A minibinder against the antirestriction protein of Xenorhabdus bovienii

Target sequence, possibly one domain of the protein: MTITATEVSYQTISVKCYEGELMKFFPKMFHEYYLKGESFFYQWMRGYCDNYDGGLWSFQQLSNGGYFAEAPPISGDLYHLRSPNGYEANLSPHWTGLTISLITLSFLSCDAYSDDDATTVLSNHLATQHLLLDEYLQQQGKDIYLPIRRLLD

Starting binder, 67 residues: MLTEEEKKEKRRELLKKIIALLKEAQDLIRQIQANPNDKEKRKKLKKEHKKVMKEIRELVKQLFALD

The target's site is mostly helical, with nonpolar surface at Phe40, Trp44, Phe107 and Cys110. Its loops add Pro84, Tyr113 and the acidic Asp50, Asp115 and Asp153. The binder lays two helices across this surface. All structures and binding effects here are computed, and none has been measured in a laboratory. Each variant is made from the running best, initially the starting binder, and compared with it.

The first variant changes glutamine 26 to serine, in the binder's first helix. Gln26 hydrogen-bonds to the target's Ser106 and rests against Cys110. Predicted affinity is lower, and the edit is dropped. Serine only grazes those residues, probably because it is too short to span the gap.

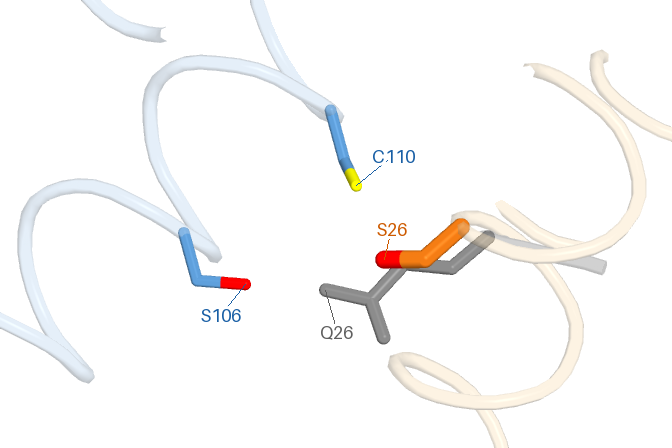
Glutamine 26 to serine, with the old side chain in gray, the new one in orange and the target's Ser106 and Cys110 in blue. Dashes in these pictures mark polar contacts in a single prediction; the discussion ignores those that don't recur across predictions.

The next variant combines isoleucine 19 to methionine with valine 60 to phenylalanine. Ile19, in the first helix, touches the target's Pro84, while Val60, in the second, touches Phe40 and Phe107. The pair gives higher predicted affinity and becomes the running best. Both keep their partners, with Met19 also reaching the target's Ile103 and Leu152, and Phe60 reaching Trp44. Larger side chains probably cover the nonpolar surface better, though this variant cannot divide the credit.

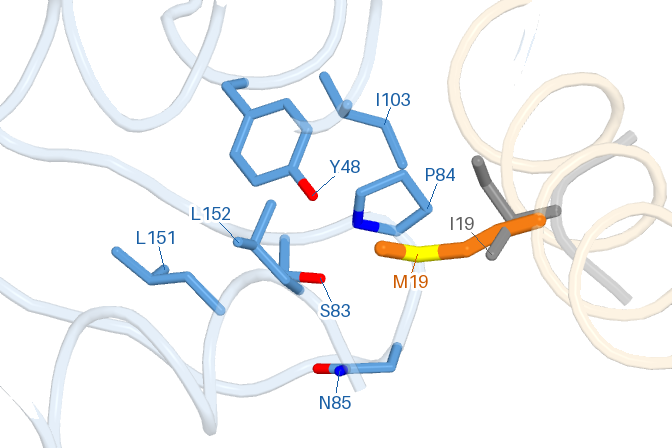
Isoleucine 19 to methionine, near the target's Tyr48, Pro84, Ile103 and Leu152.

Lysine 23 to arginine comes with phenylalanine 60 to valine. Lys23, in the first helix, hydrogen-bonds to the backbone of the target's Leu152 and lies against Asp153; Phe60 meets Phe40, Trp44 and Phe107. Predicted affinity is lower, so neither edit stays. Arg23 bonds to the target's Asp153 backbone instead, and Val60 falls short of Trp44. The lost bulk is a plausible cause, but the edits are not separated here.

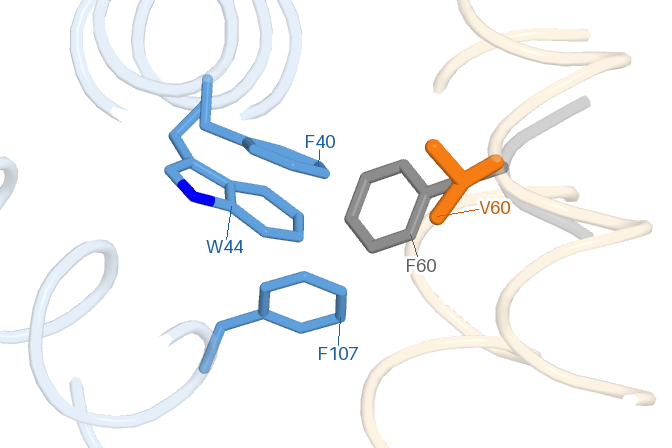
Phenylalanine 60 to valine, facing the target's Phe40, Trp44 and Phe107.

Leucine 63 to tyrosine alters a second-helix residue that leans on the target's Gln43. Predicted affinity is about the same, and leucine stays. Tyrosine keeps the contact and hydrogen-bonds to that glutamine's backbone, but the binder's Asp67 loses its own bond to it. The two may cancel.

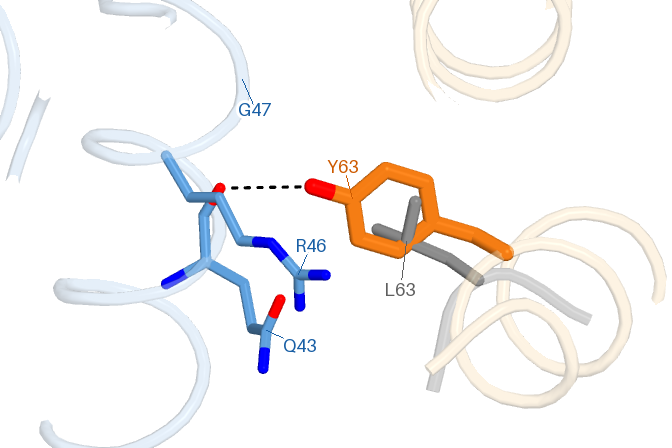
Leucine 63 to tyrosine, beside the target's Gln43, Arg46 and Gly47.

Phenylalanine 60 to leucine replaces the ring that meets the target's Phe40, Trp44 and Phe107. The result is lower predicted affinity, and phenylalanine is retained. Leucine misses Trp44, and the binder's Gln26 and Leu63 also lose contacts. Being nonpolar seems insufficient here, since this aromatic patch appears to suit a large ring.

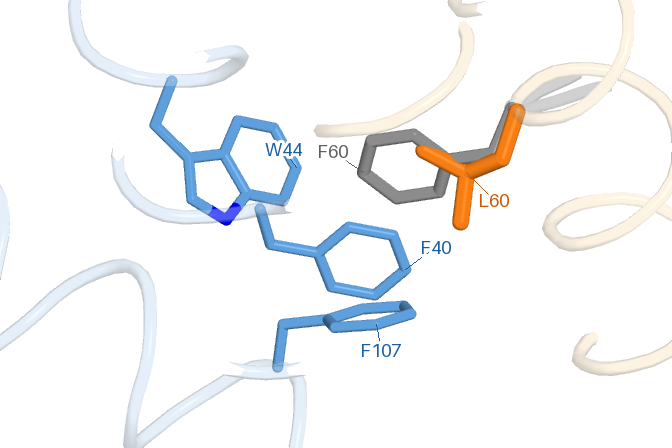
Leucine in place of phenylalanine 60, with the target's Phe40, Trp44 and Phe107.

Lysine 23 to proline removes the side chain that meets the target's Leu152 and Asp153. Predicted affinity hardly moves, and the edit is set aside. Proline makes no lasting contact with the target, and the binder's Gln26 and His49 lose their interactions with Cys110. The lysine's contacts apparently add little, although proline generally sits poorly within a helix.

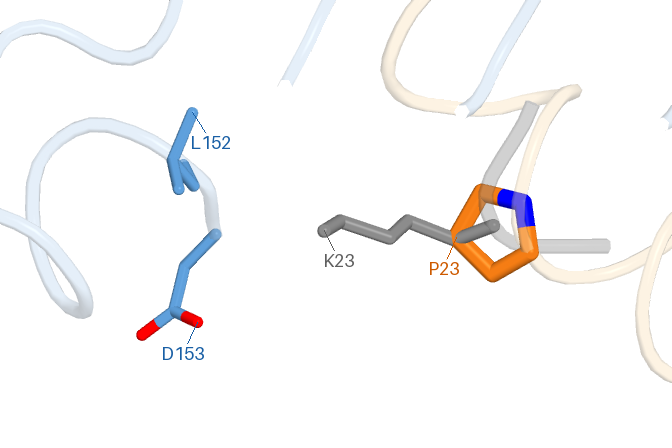
Lysine 23 to proline, near the target's Leu152 and Asp153.

Lysine 23 to arginine, on its own, replaces the same contacts with the target's Leu152 and Asp153. Predicted affinity is essentially unchanged, so lysine stays. Arginine merely brushes Asp153. This points to valine 60 as the likely cause of the earlier loss when the two edits came together.

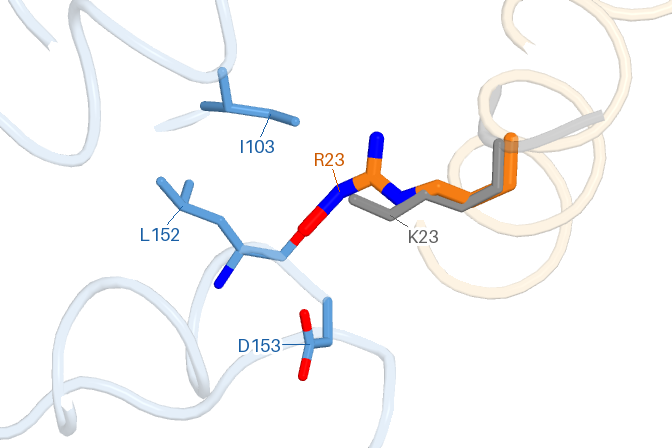
Lysine 23 to arginine, with the target's Ile103, Leu152 and Asp153.

Another variant joins lysine 16 to tryptophan, in the first helix, with arginine 42 to asparagine, in the second. In the running best, Lys16 grazes the target's Pro84 and Arg42 has no consistent partner. Together they give lower predicted affinity and are discarded. Trp16 settles against Pro84, while Asn42 remains unengaged. The contacts do not explain the loss, and neither edit can be singled out.

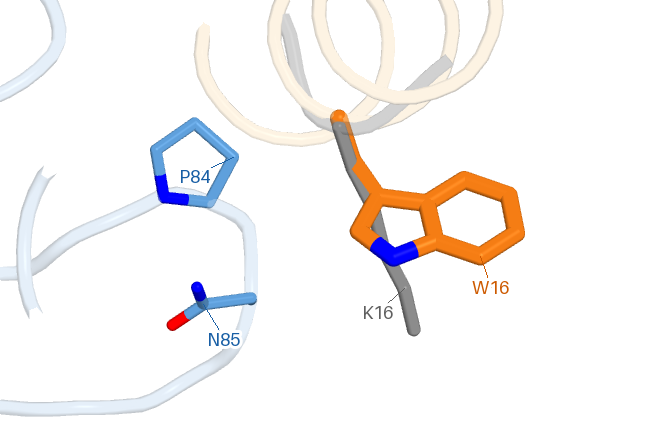
Lysine 16 to tryptophan, by the target's Pro84 and Asn85.

Histidine 49 to phenylalanine falls in the second helix, where His49 lies against the target's Tyr113 and hydrogen-bonds to the Cys110 backbone. Predicted affinity is higher, making this the running best. Phenylalanine gives up the bond but stays against Tyr113. The binder's Arg42 gains a salt bridge to the target's Asp115, while the binder's Ile32 loses touch with Tyr113. A less polar ring may be easier to bury beside the tyrosine, and the salt bridge may help.

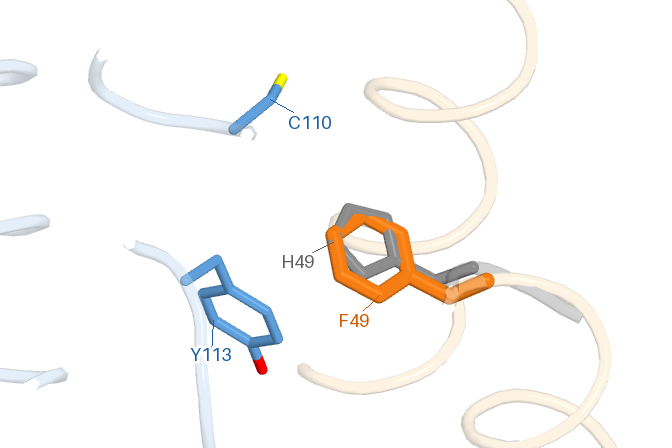
Histidine 49 to phenylalanine, beside the target's Cys110 and Tyr113.

Lysine 16 to arginine changes a residue that now rests on the target's Pro84. With predicted affinity about level, lysine is kept. Arginine makes the same contact, as might be expected of another long, positive side chain.

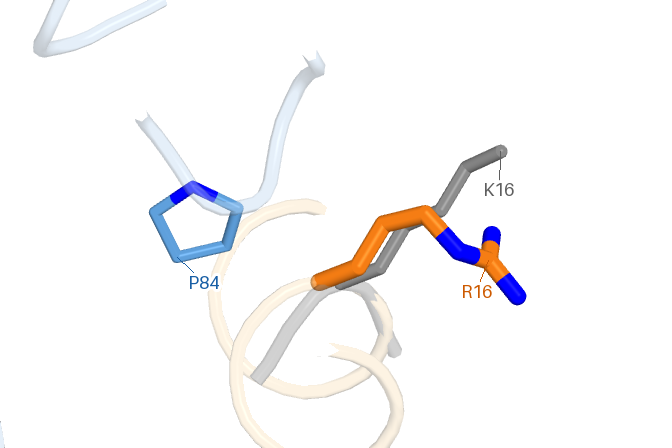
Lysine 16 to arginine, next to the target's Pro84.

Arginine 12 to tyrosine replaces a first-helix residue that forms a salt bridge with the target's Asp50 but also sits near the positive Arg82. There is no clear change in predicted affinity, and the edit is not adopted. Tyrosine lies along the target's Arg82 and Pro84 and hydrogen-bonds to the Ser83 backbone. These contacts, plus relief from charge repulsion, may just offset the lost bridge.

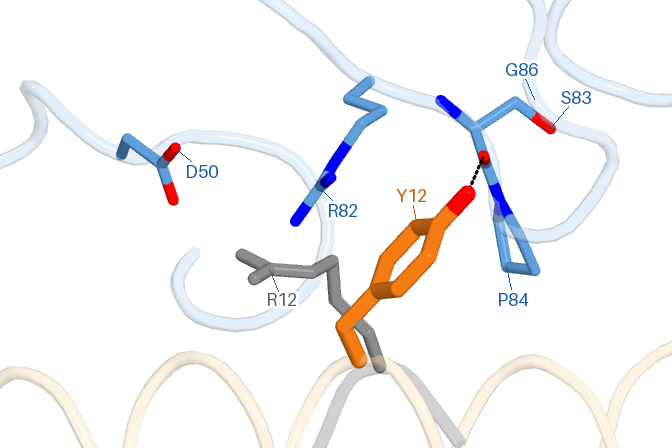
Arginine 12 to tyrosine, among the target's Asp50, Arg82, Ser83 and Pro84.

Leucine 15 to isoleucine reshapes a first-helix side chain touching the target's Trp44, Gly47 and Pro84. Predicted affinity stays much the same, and leucine remains. Isoleucine adds the target's Tyr48, while the binder's Met19 and Lys23 lose contacts with Leu152 and Asp153. A side chain of equal size probably buries a similar surface.

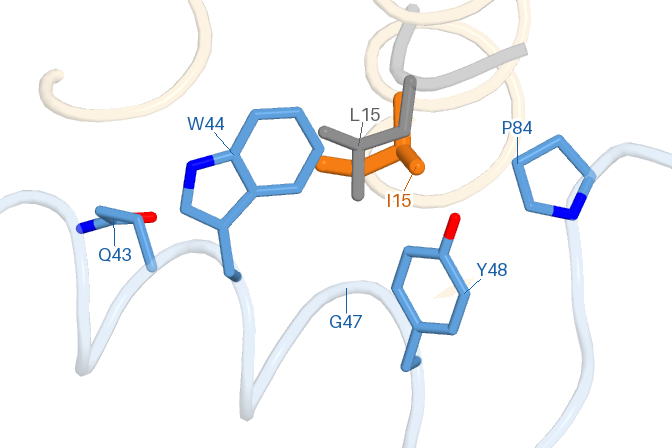
Leucine 15 to isoleucine, with the target's Trp44, Gly47, Tyr48 and Pro84.

Arginine 12 to tyrosine is then paired with lysine 23 to arginine. Arg12 bridges to the target's Asp50 near Arg82, and Lys23 now touches Asp153 and bonds to its backbone. The combination leaves predicted affinity about where it was and is not kept. Tyr12 again meets the target's Arg82, Ser83 and Pro84, and Arg23 preserves the backbone bond. The binder's Lys50 takes over from its Arg42 and Lys46 in pairing with the target's Asp115, suggesting interchangeable charges there.

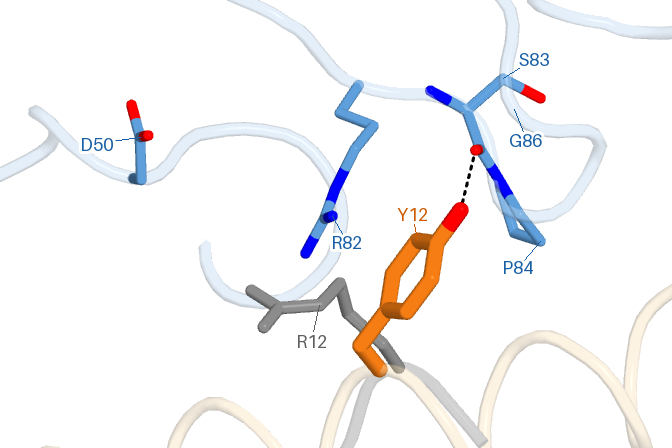
Arginine 12 to tyrosine, near the target's Asp50, Arg82, Ser83 and Pro84.

Isoleucine 29 to lysine puts a charge where the first helix touches the target's Cys110 and Tyr113. Predicted affinity is comparable, and isoleucine stays. Lysine retains only Tyr113, while the binder's Phe49 picks up Cys110. The lysine's hydrocarbon stem and the neighboring ring may together make up for the isoleucine.

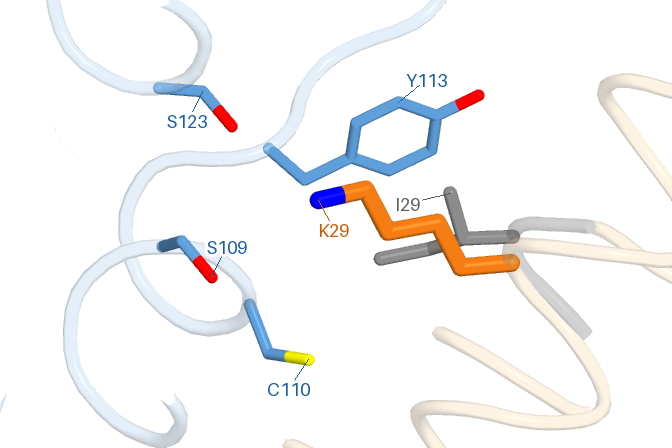
Isoleucine 29 to lysine, by the target's Ser109, Cys110 and Tyr113.

Phenylalanine 60 to tyrosine accompanies phenylalanine 64 to leucine, both in the second helix. Phe60 meets the target's Phe40, Trp44 and Phe107, and Phe64 covers Ser39, Phe40 and Gln43. Predicted affinity shows no real difference, so both phenylalanines stay. Tyr60 keeps only Phe40 but hydrogen-bonds to the target's Ser39, while Leu64 skims Ser39 and Gln43. The binder's Lys8 and Arg12 gain bonds to the target's backbone, though Arg12 loses its salt bridge. New polar contacts may compensate, so reaching Trp44 from position 60 does not seem essential.

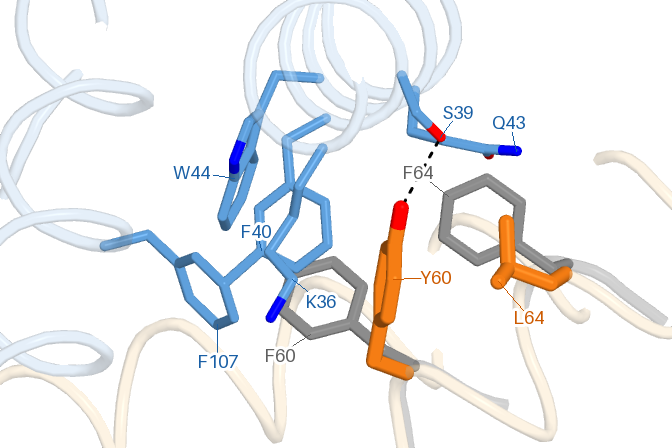
Phenylalanine 60 to tyrosine and phenylalanine 64 to leucine, with the target's Ser39, Phe40, Gln43, Trp44 and Phe107.

Arginine 57 to asparagine shortens a second-helix residue that holds the target's Asp111 through a salt bridge and a backbone hydrogen bond. Predicted affinity holds roughly steady, and arginine is kept. Asparagine still hydrogen-bonds to Asp111, so a neutral polar partner may be enough.

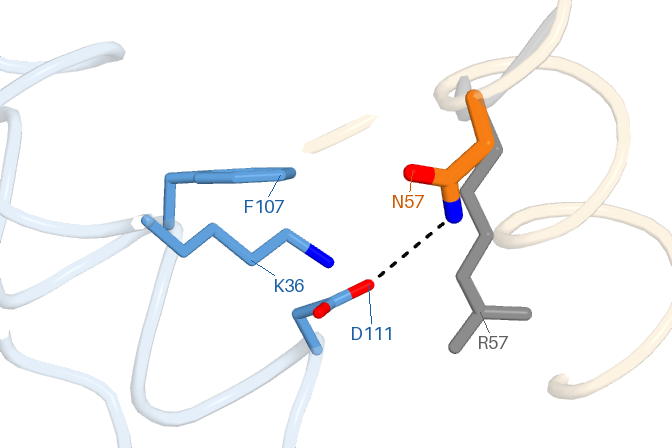
Arginine 57 to asparagine, near the target's Lys36, Phe107 and Asp111.

Lysine 23 to arginine returns as a single edit, now alongside the binder's Phe49, with Lys23 touching the target's Asp153 and bonding to its backbone. Predicted affinity is about equal, and the running best stands. Arginine bonds to the target's Leu152 backbone instead, probably an even trade.

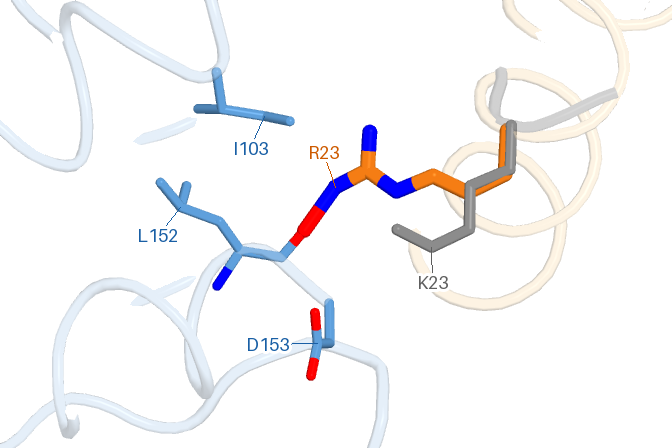
Arginine replacing lysine 23, beside the target's Ile103, Leu152 and Asp153.

Leucine 15 to phenylalanine enlarges the side chain lying on the target's Trp44, Gly47 and Pro84. This variant has higher predicted affinity and becomes the running best. The ring keeps those partners and extends to the target's Gln43. The binder's Met19 shifts from the target's Trp44 to Ile103, and the binder's Lys8 bonds to the target's Asn51. Glycine has no side chain, so Gly47 probably leaves room that a ring fills better than leucine or isoleucine.

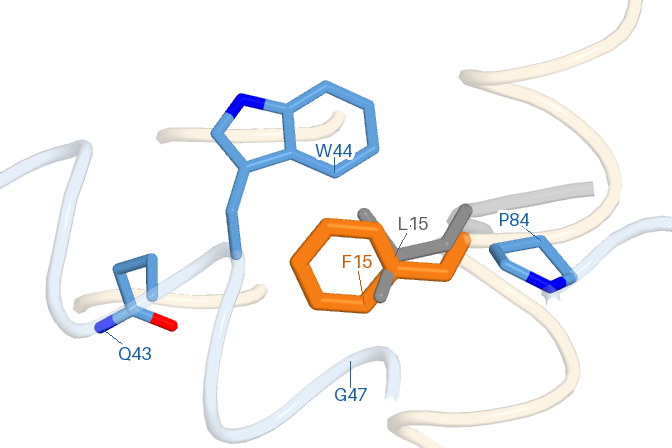
Leucine 15 to phenylalanine, with the target's Gln43, Trp44, Gly47 and Pro84.

Lysine 8 to isoleucine, in the first helix, is combined with lysine 46 to glycine, in the second. Lys8 touches the target's Asp50 and hydrogen-bonds to Asn51, and Lys46 forms a salt bridge with Asp115. Predicted affinity is little changed, and neither edit is carried forward. Ile8 still touches Asp50 but makes no bond, and Gly46 scarcely reaches Asp115. These outlying polar contacts appear to contribute little.

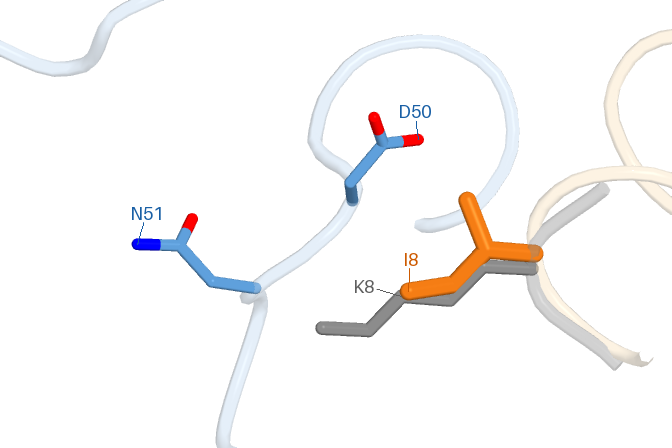
Lysine 8 to isoleucine, by the target's Asp50 and Asn51.

The overall best carries leucine 15 to phenylalanine, isoleucine 19 to methionine, histidine 49 to phenylalanine and valine 60 to phenylalanine. Its predicted affinity is far higher than the starting binder's, and its interface is modelled with confidence.

Final binder: MLTEEEKKEKRRELFKKIMALLKEAQDLIRQIQANPNDKEKRKKLKKEFKKVMKEIRELFKQLFALD

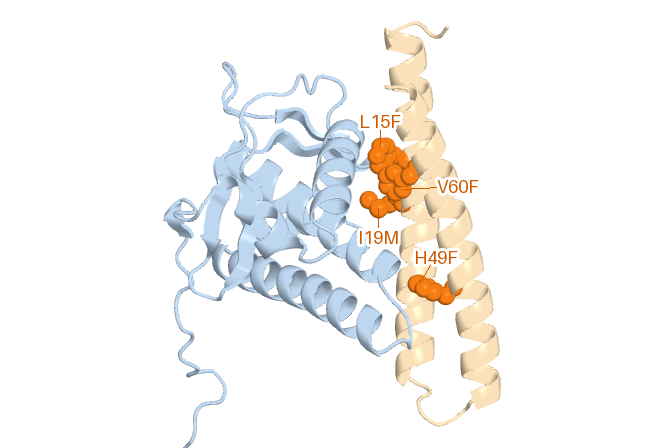
The final complex, with the target in pale blue, the binder in pale orange and the side chains that differ from the start as orange spheres.

The predictions favor large nonpolar side chains against this target, especially aromatic rings: at binder position 15 over the target's Trp44, Gly47 and Pro84, at 49 against Tyr113 and Cys110, and at 60 against Phe40, Trp44 and Phe107. Met19 fits between the target's Tyr48, Pro84 and Ile103, though its own benefit is not isolated. The binder's Ile18, Leu22, Met53 and Ile56 complete the nonpolar face but are untested.

Around that face, the predictions tolerate substitutions at binder positions 12, 23, 29, 57 and 63, and an added hydrogen bond does not reliably raise predicted affinity. They argue against shrinking position 60 to leucine or valine, and against combining tryptophan 16 with asparagine 42. They also favor glutamine over serine at 26, even though Gln26 is not a consistent contact in the final model.